Side-chain changes in a minibinder against a DUF4123 protein

How can a helix cover exposed aromatic side chains while satisfying the charged and polar groups around them? This is the problem posed by a site of strands and loops on a DUF4123 domain-containing protein from Nitrosomonadales. Burying nonpolar surface generally helps binding, but a polar group that loses its water needs a new partner.

The target sequence: MNEEQAVLDFFAQPENLPLALAVADQVDNIRMRLNNNFWLATRAGVDELINSHALTWESELTEDRNTENCLVGVYLQPLGGARIYLRPFMEQQLMGDAFRIYCGLMWSTTPTPEQLRLPAVADLRDAMLARGFKNNESFLAWQWTGLYPRRKNFLMQLSEHKDTLLEQVMELWQGLLIEHGAALQTANSALNEQPPLATFSLDQLRTSLKKS

The starting binder, 65 residues long: SVIEKIIELGKANNVPEEVTLEVVDDRLASDSDKAHQLLIDIFGEDNDDDADELHMFIYRALFRN

Predicted starting complex, target first:
Amino acid sequence: MNEEQAVLDFFAQPENLPLALAVADQVDNIRMRLNNNFWLATRAGVDELINSHALTWESELTEDRNTENCLVGVYLQPLGGARIYLRPFMEQQLMGDAFRIYCGLMWSTTPTPEQLRLPAVADLRDAMLARGFKNNESFLAWQWTGLYPRRKNFLMQLSEHKDTLLEQVMELWQGLLIEHGAALQTANSALNEQPPLATFSLDQLRTSLKKS
Amino acid sequence: SVIEKIIELGKANNVPEEVTLEVVDDRLASDSDKAHQLLIDIFGEDNDDDADELHMFIYRALFRN
């Protein structure tokens, strides 16, 4: 007898029916609680990945994860103060069964056209587009993960095969932090190393160009 | 404004302004299944990735915190 049939048999008995109806009334709260547990576990896995590779990221998880119409996600920021940076992220929205998790690199602040044209930024974008990511004004790179956190199959996998599900999630994070990590570090360094408007004399500029 | 940005997102995806505004109304009323179906009706069931992408950016525009 499988677990599904055992649960059905238990709640179908007259003495247990009121409990079944009370549970049905709480289905959305149960989904939200399971979803919150998923995001807590995801952040914990990301923190372990950061620590085990001695990466220089700090994680942030959305504080209000239970309000309908919120964005829920894990977002990274560089240790220390950066003026502008590309931040790895994984995020979801609360909408019906079509609800999907997406991930990628988002801008900490709206970039200028000059920042978008930096070779390190353009090279990172192109490398990620070659791996199937999309680009827009908010995301240097983003993709659907194929994870549908309101669907029964996802919730059952989270309950019964949590380690396997989280391994899949961590493979996505490894792509962002390890596979693209060096290019991401280079892009973020270039974004924060732009000099102020040139104060060079013509002689200084000419000398600099000759040495290059 | 936020609504003007959302109308431009809809136009960029060939969604009529009136449909886009109905999606906004459905999202504000927390009727996500109706909002999703409106976009599926426009894009077709075989183009759910495009419909879901527009829905995602409308949602992010409305509820970003």
């Amino acid at each position: 007898m499988n677990e599904e049939q055992a649960v059905l048999d238990f709640f179908a008995q007259p003495e247990n029916l009121p409990l079944a109806l009370a549970v049905a009334d709480q289905v959305d709260n149960i989904r939200m609680r399971l979803n919150n547990n998923f995001w807590l576990a995801t952040r914990a896995g990301v923190d372990e990945l950061i620590n085990s590779h001695a990466l220089t990221w700090e994680s942030e998880l959305t504080e209000d994860r239970n309000t309908e119409n919120c964005l829920v996600g894990v977002y990274l920021q560089p240790l220390g103060g950066a003026r502008i940076y590309l931040r790895p992220f994984m995020e979801q929205q609360l909408m019906g069964d079509a609800f999907r998790i997406y991930c990628g690199l988002m801008w900490s602040t709206t970039p200028t056209p000059e920042q978008l044209r930096l070779p390190a930024v353009a090279d990172l974008r192109d490398a990620m587009l070659a791996r199937g990511f999309k680009n827009n004004e908010s995301f240097l790179a983003w993709q659907w993960t194929g994870l549908y956190p309101r669907r029964k199959n996802f919730l059952m996998q989270l309950s019964e095969h949590k380690d396997t599900l989280l391994e899949q999630v961590m493979e996505l994070w490894q792509g962002l932090l390890i596979e693209h990590g060096a290019a991401l570090q280079t892009a973020n360094s270039a974004l924060n190393e732009q000099p102020p408007l040139a104060t060079f004399s013509l002689d200084q500029l000419r000398t600099s160009l000759k040495k290059s | 404004s936020v609504i003007e940005k959302i109308i431009e997102l809809g136009k960029a995806n060939n969604v009529p302004e009136e449909v886009t505004l109905e999606v906004v109304d459905d999202r504000l009323a927390s009727d996500s299944d109706k909002a999703h179906q409106l976009l599926i009706d426009i894009f077709g069931e075989d183009n759910d990735d495009d419909a879901d992408e527009l829905h995602m950016f409308i949602y992010r525009a409305l509820f970003r915190n």

All structures and effects on binding here are computed, and none has been tested experimentally. Each mutant is compared with the baseline, the best design so far. At the outset this is the starting binder, which meets the target mainly through its fourth helix.

S30N, compared with the baseline, produces about equivalent predicted binding. The binder's loop residue Ser30 hydrogen-bonds to target Glu68, and asparagine stays against Glu68 without that bond. The bond therefore seems to be worth little, and the baseline stands.

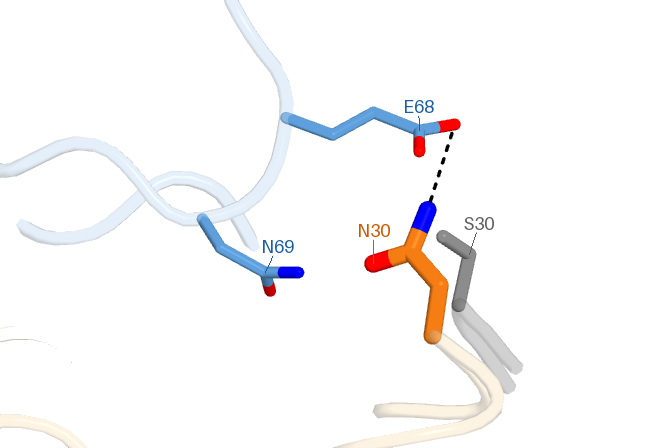
S30N beside target Glu68 and Asn69, with the old side chain in gray, the new one in orange and target residues in blue. In every panel, a dashed line is a polar contact in that particular model; the text goes by what most predictions agree on, which may be fewer bonds.

It seems from the model that S32Y is inconsequential for binding. Ser32, in helix 3, touches target Met95, and tyrosine also reaches Gly96 and Ala98. The binder shifts, however, losing contacts that include the backbone hydrogen bond from its Met56 to target Gln93. Gains and losses may cancel, and serine stays.

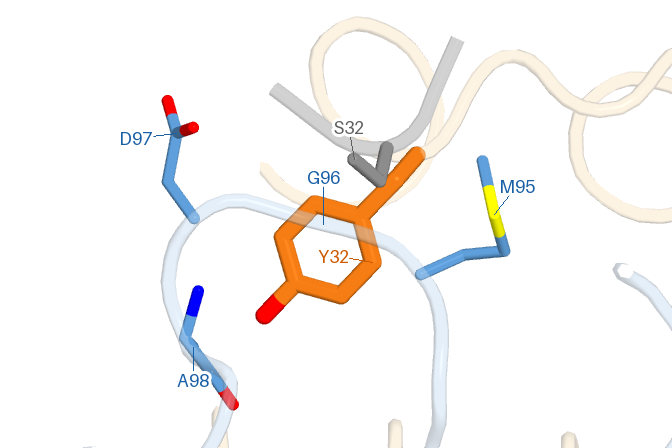
S32Y with target Met95, Gly96, Asp97 and Ala98.

D49Y is predicted to make a far looser binder than the baseline. Asp49, in helix 4, forms a salt bridge with target Arg100. The mutant cannot be placed reliably on the target, so either the lost charge or the added bulk could be responsible.

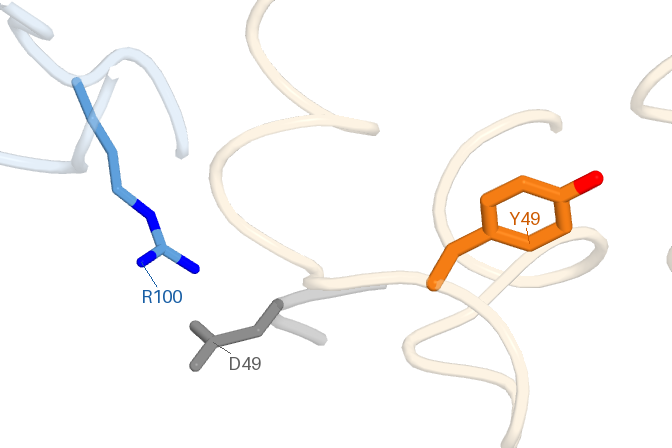
D49Y laid onto the baseline pose, near target Arg100.

As a variant of the baseline, H36V is a much weaker binder in the prediction. His36, in helix 3, rests against target Ala98, and with valine no dependable complex emerges. That modest contact hardly explains so large a loss, although the poor fit of a beta-branched residue in a helix may contribute.

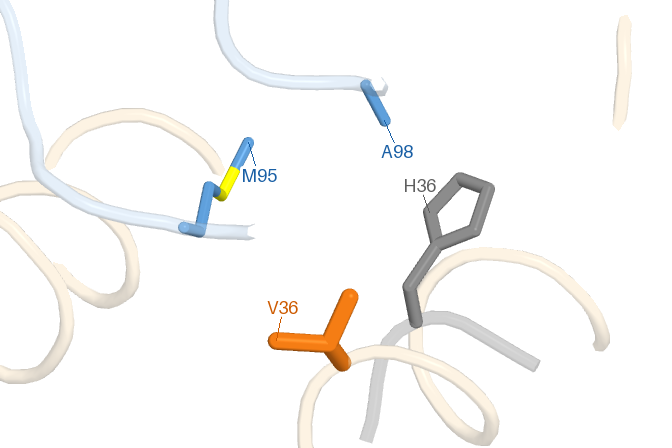
H36V laid onto the baseline pose, near target Met95 and Ala98.

Once D49N is in the sequence, affinity is expected to be about unchanged. Asparagine replaces the salt bridge to target Arg100 with a hydrogen bond. Charge thus appears dispensable here, which suggests that tyrosine's trouble is its size or shape. The baseline keeps Asp49.

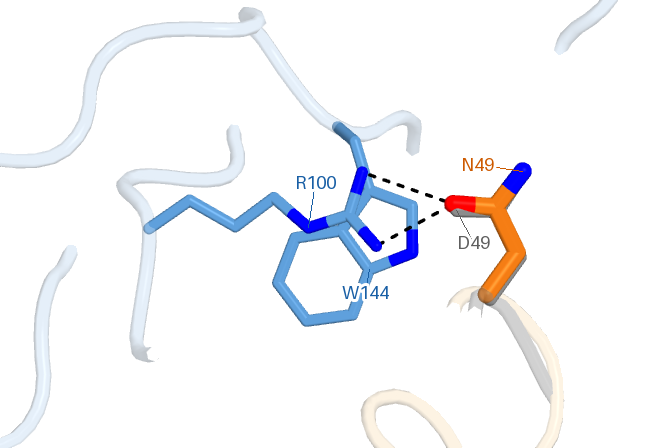
D49N with target Arg100 and Trp144.

Introduced into the baseline, D33K+F57L produces a large gain in predicted binding. In helix 3, Asp33 only grazes target Gly96 and Asp97, whereas lysine lies against Asp97, plausibly turning repulsion into attraction. In helix 4, Phe57 contacts target Asn136, Phe139 and Trp142, and the smaller leucine keeps only Asn136.

Elsewhere, binder Ser32 gains a hydrogen bond to the backbone of target Leu94, while binder Arg27 loses its bond to target Asn69. Neither change is tested alone, so the credit belongs to the pair, and this mutant becomes the baseline.

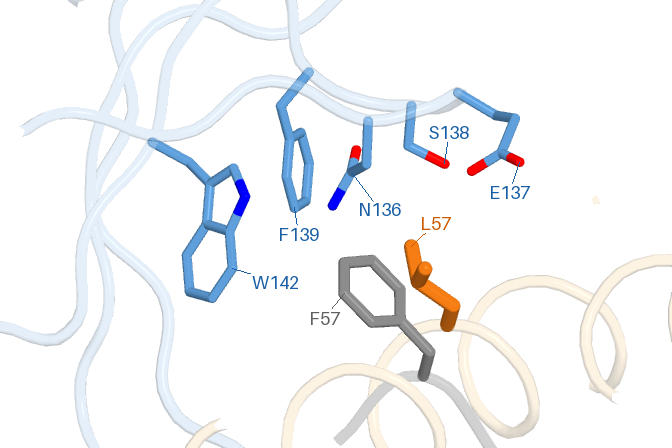
F57L with target Asn136, Glu137, Ser138, Phe139 and Trp142.

D52W+L57Q, compared with this new baseline, gives far looser computed binding. Asp52, in helix 4, lies against target Met95 and Trp144 and pairs with Arg100. Tryptophan touches the same residues but cannot form the salt bridge, and Gln57 scarcely reaches target Asn136. Binder Asp50 also loses its salt bridge to target Lys134, though binder Lys5 gains one to target Glu137. Disrupted charge pairing along helix 4 is a plausible cause, but the two changes cannot be separated.

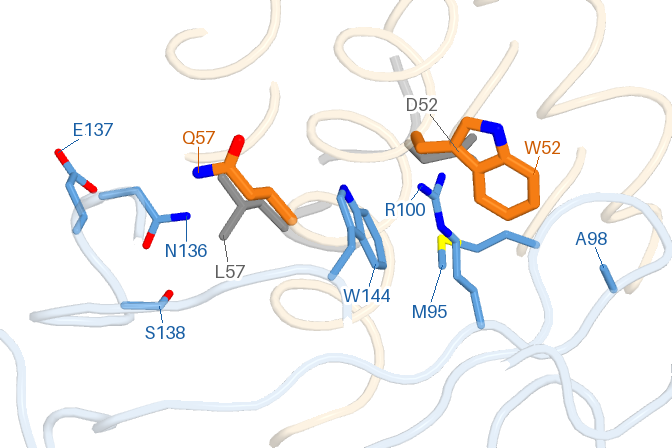
D52W+L57Q with target Met95, Arg100, Asn136 and Trp144.

Placed in the baseline, Y59S seems favorable to modelled binding. Tyr59, in helix 4, hydrogen-bonds to the backbone of target Asn69 and Cys70 and leans on Asn69, Leu71 and Gln93. Serine trades all this for a hydrogen bond to Gln93. Perhaps a small polar group is easier to accommodate here, since the extent of contact alone would point the other way. Y59S is carried forward.

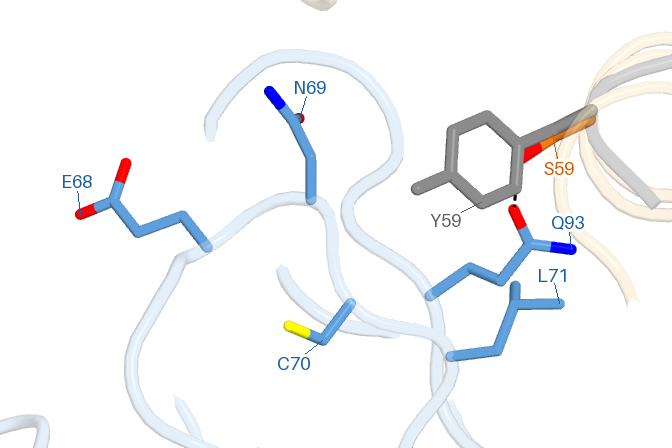
Y59S with target Asn69, Cys70, Leu71 and Gln93.

D52P is expected to make the binder far looser than the baseline. Proline removes the carboxylate that pairs with target Arg100, and it lacks the backbone NH that a helix needs. The model finds no convincing docked arrangement, and either defect could be the reason.

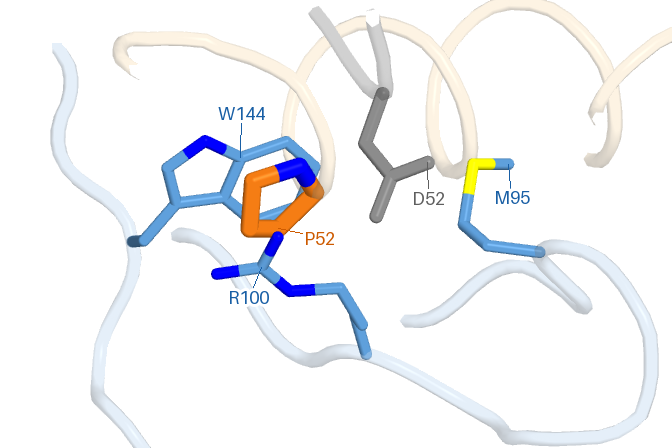
D52P laid onto the baseline pose, near target Met95, Arg100 and Trp144.

As a variant of the baseline, M56F+R60L is predicted to be a much weaker binder. Both positions lie in helix 4. Met56 nestles among target Tyr102, Phe139 and Trp142, and phenylalanine adds Trp144 but loses the backbone hydrogen bond to Gln93. Arg60 forms a salt bridge with target Glu91 and lies along Leu71, Tyr102 and Phe139, while leucine retains only Phe139. Either change could account for the loss.

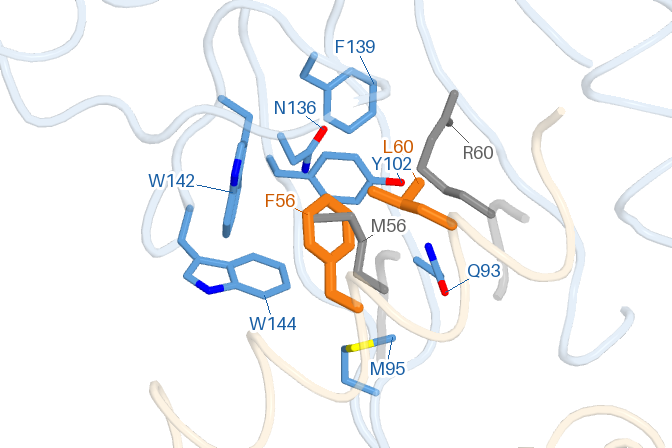
M56F+R60L with target Gln93, Tyr102, Phe139, Trp142 and Trp144.

With M56F alone in the sequence, computed affinity is far lower. This time the bond to target Gln93 survives and the ring adds contacts with Met95 and Trp144, but binder Asp49 loses its backbone hydrogen bond to target Trp144. A flexible methionine probably fits this aromatic patch in a way that a rigid ring cannot. Since M56F suffices for a large loss, the cost of R60L remains unknown.

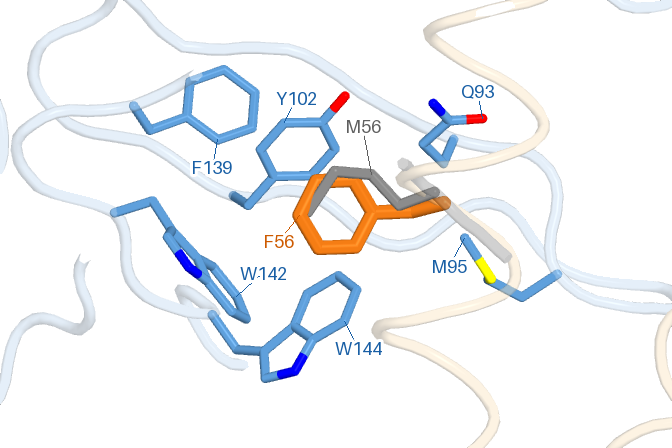
M56F with target Met95, Tyr102, Phe139, Trp142 and Trp144.

Introduced into the baseline, R64D produces no net change in predicted binding. Both side chains touch target Leu71 from the binder's C-terminal loop. Reversing the charge apparently matters little beside this uncharged partner, and Arg64 stays.

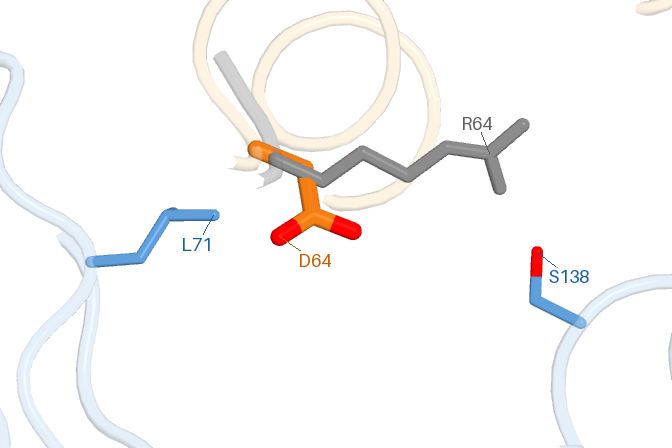
R64D with target Leu71 and Ser138.

N13R, compared with the baseline, produces tighter binding in the model. Asn13, in helix 1, has no consistent contact with the target, but the longer, positive arginine forms a salt bridge with target Glu137. Binder Leu9 also comes against Glu137, and binder Glu53 gains a hydrogen bond to target Asn136. A firmer hold on this target loop likely explains the gain, and N13R joins the baseline.

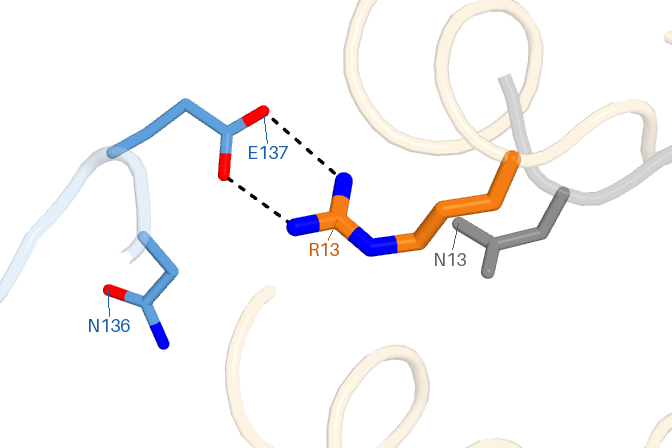
N13R with target Asn136 and Glu137.

It seems from the prediction that E53Y is strongly unfavorable to binding. Glu53, in helix 4, pairs with target Lys134, hydrogen-bonds to Asn136 and rests on Trp142. With tyrosine the binder has no trustworthy placement, presumably because a bulky neutral ring cannot stand in for the carboxylate.

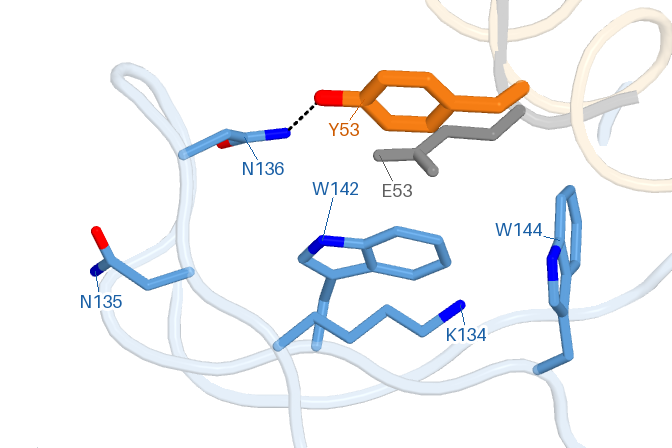
E53Y with target Lys134, Asn135, Asn136, Trp142 and Trp144.

L38A+H55Y likely makes a far looser binder, according to the model. His55, in helix 4, touches target Met95, whereas tyrosine meets Gln93 and Phe99 instead, and binder Ser32 loses its bond to the backbone of target Gly96. Position 38, in helix 3, has no lasting target contact with either side chain, but shortening it might loosen the binder's own fold. The blame cannot be assigned to one change.

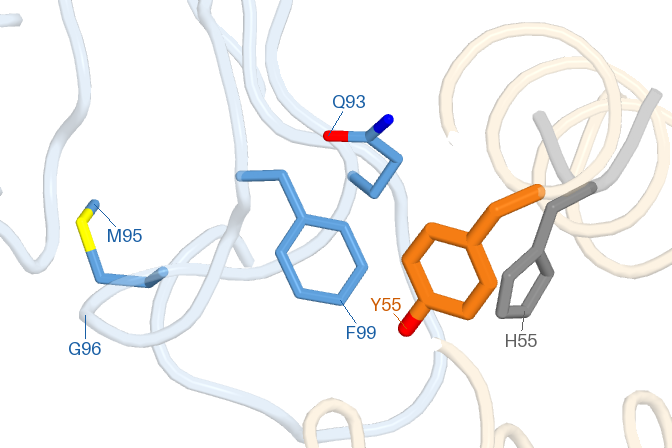
H55Y with target Gln93, Met95, Gly96 and Phe99.

As a variant of the present baseline, S32Y is computed to be a much weaker binder, with no well-defined position on the target. The same change is neutral in the starting design, where Ser32 merely touches target Met95. Now the serine hydrogen-bonds to the backbone of target Leu94 and Gly96, a close approach that probably leaves no room for a ring. Tolerance for a change depends on the rest of the design.

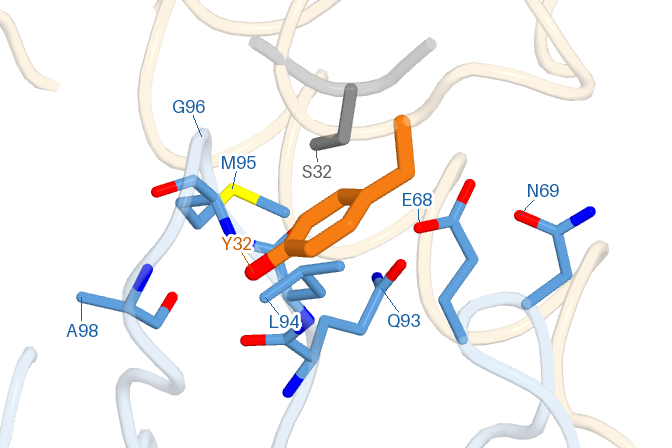
S32Y laid onto the baseline pose, near target Leu94, Met95 and Gly96.

The best design overall carries N13R+D33K+F57L+Y59S. Its interface is modelled with confidence, and it is predicted to bind far better than the start.

Its sequence: SVIEKIIELGKARNVPEEVTLEVVDDRLASDSKKAHQLLIDIFGEDNDDDADELHMLISRALFRN

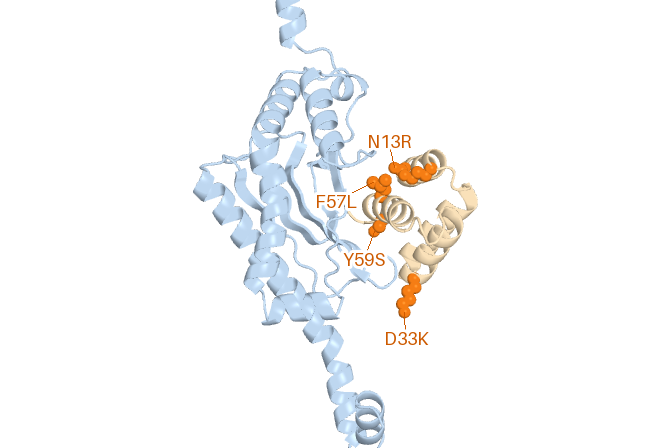
The whole final complex, with the target in pale blue, the binder in pale orange and the side chains that differ from the start as orange spheres.

The predictions favor a binder whose fourth helix carries the interface, with flexible Met56 against target Tyr102, Phe139 and Trp142 and polar side chains around it. Acidic Asp52 and Glu53 face target Arg100 and Lys134, position 49 accepts either aspartate or asparagine beside Arg100, and Arg60 pairs with target Glu91. Small, polar Ser59 is preferred to tyrosine next to target Gln93.

From the other helices, the predictions favor Arg13 opposite target Glu137, a small hydrogen-bonding Ser32 against the target backbone, and histidine over valine at position 36. Lys33, beside target Asp97, is favored in combination with Leu57. Binder loop positions 30 and 64 tolerate the changes tried. The changes to avoid are aromatic rings at binder positions 49, 53 and 56, tyrosine at 32 once the serine bonds to the target backbone, and proline at 52.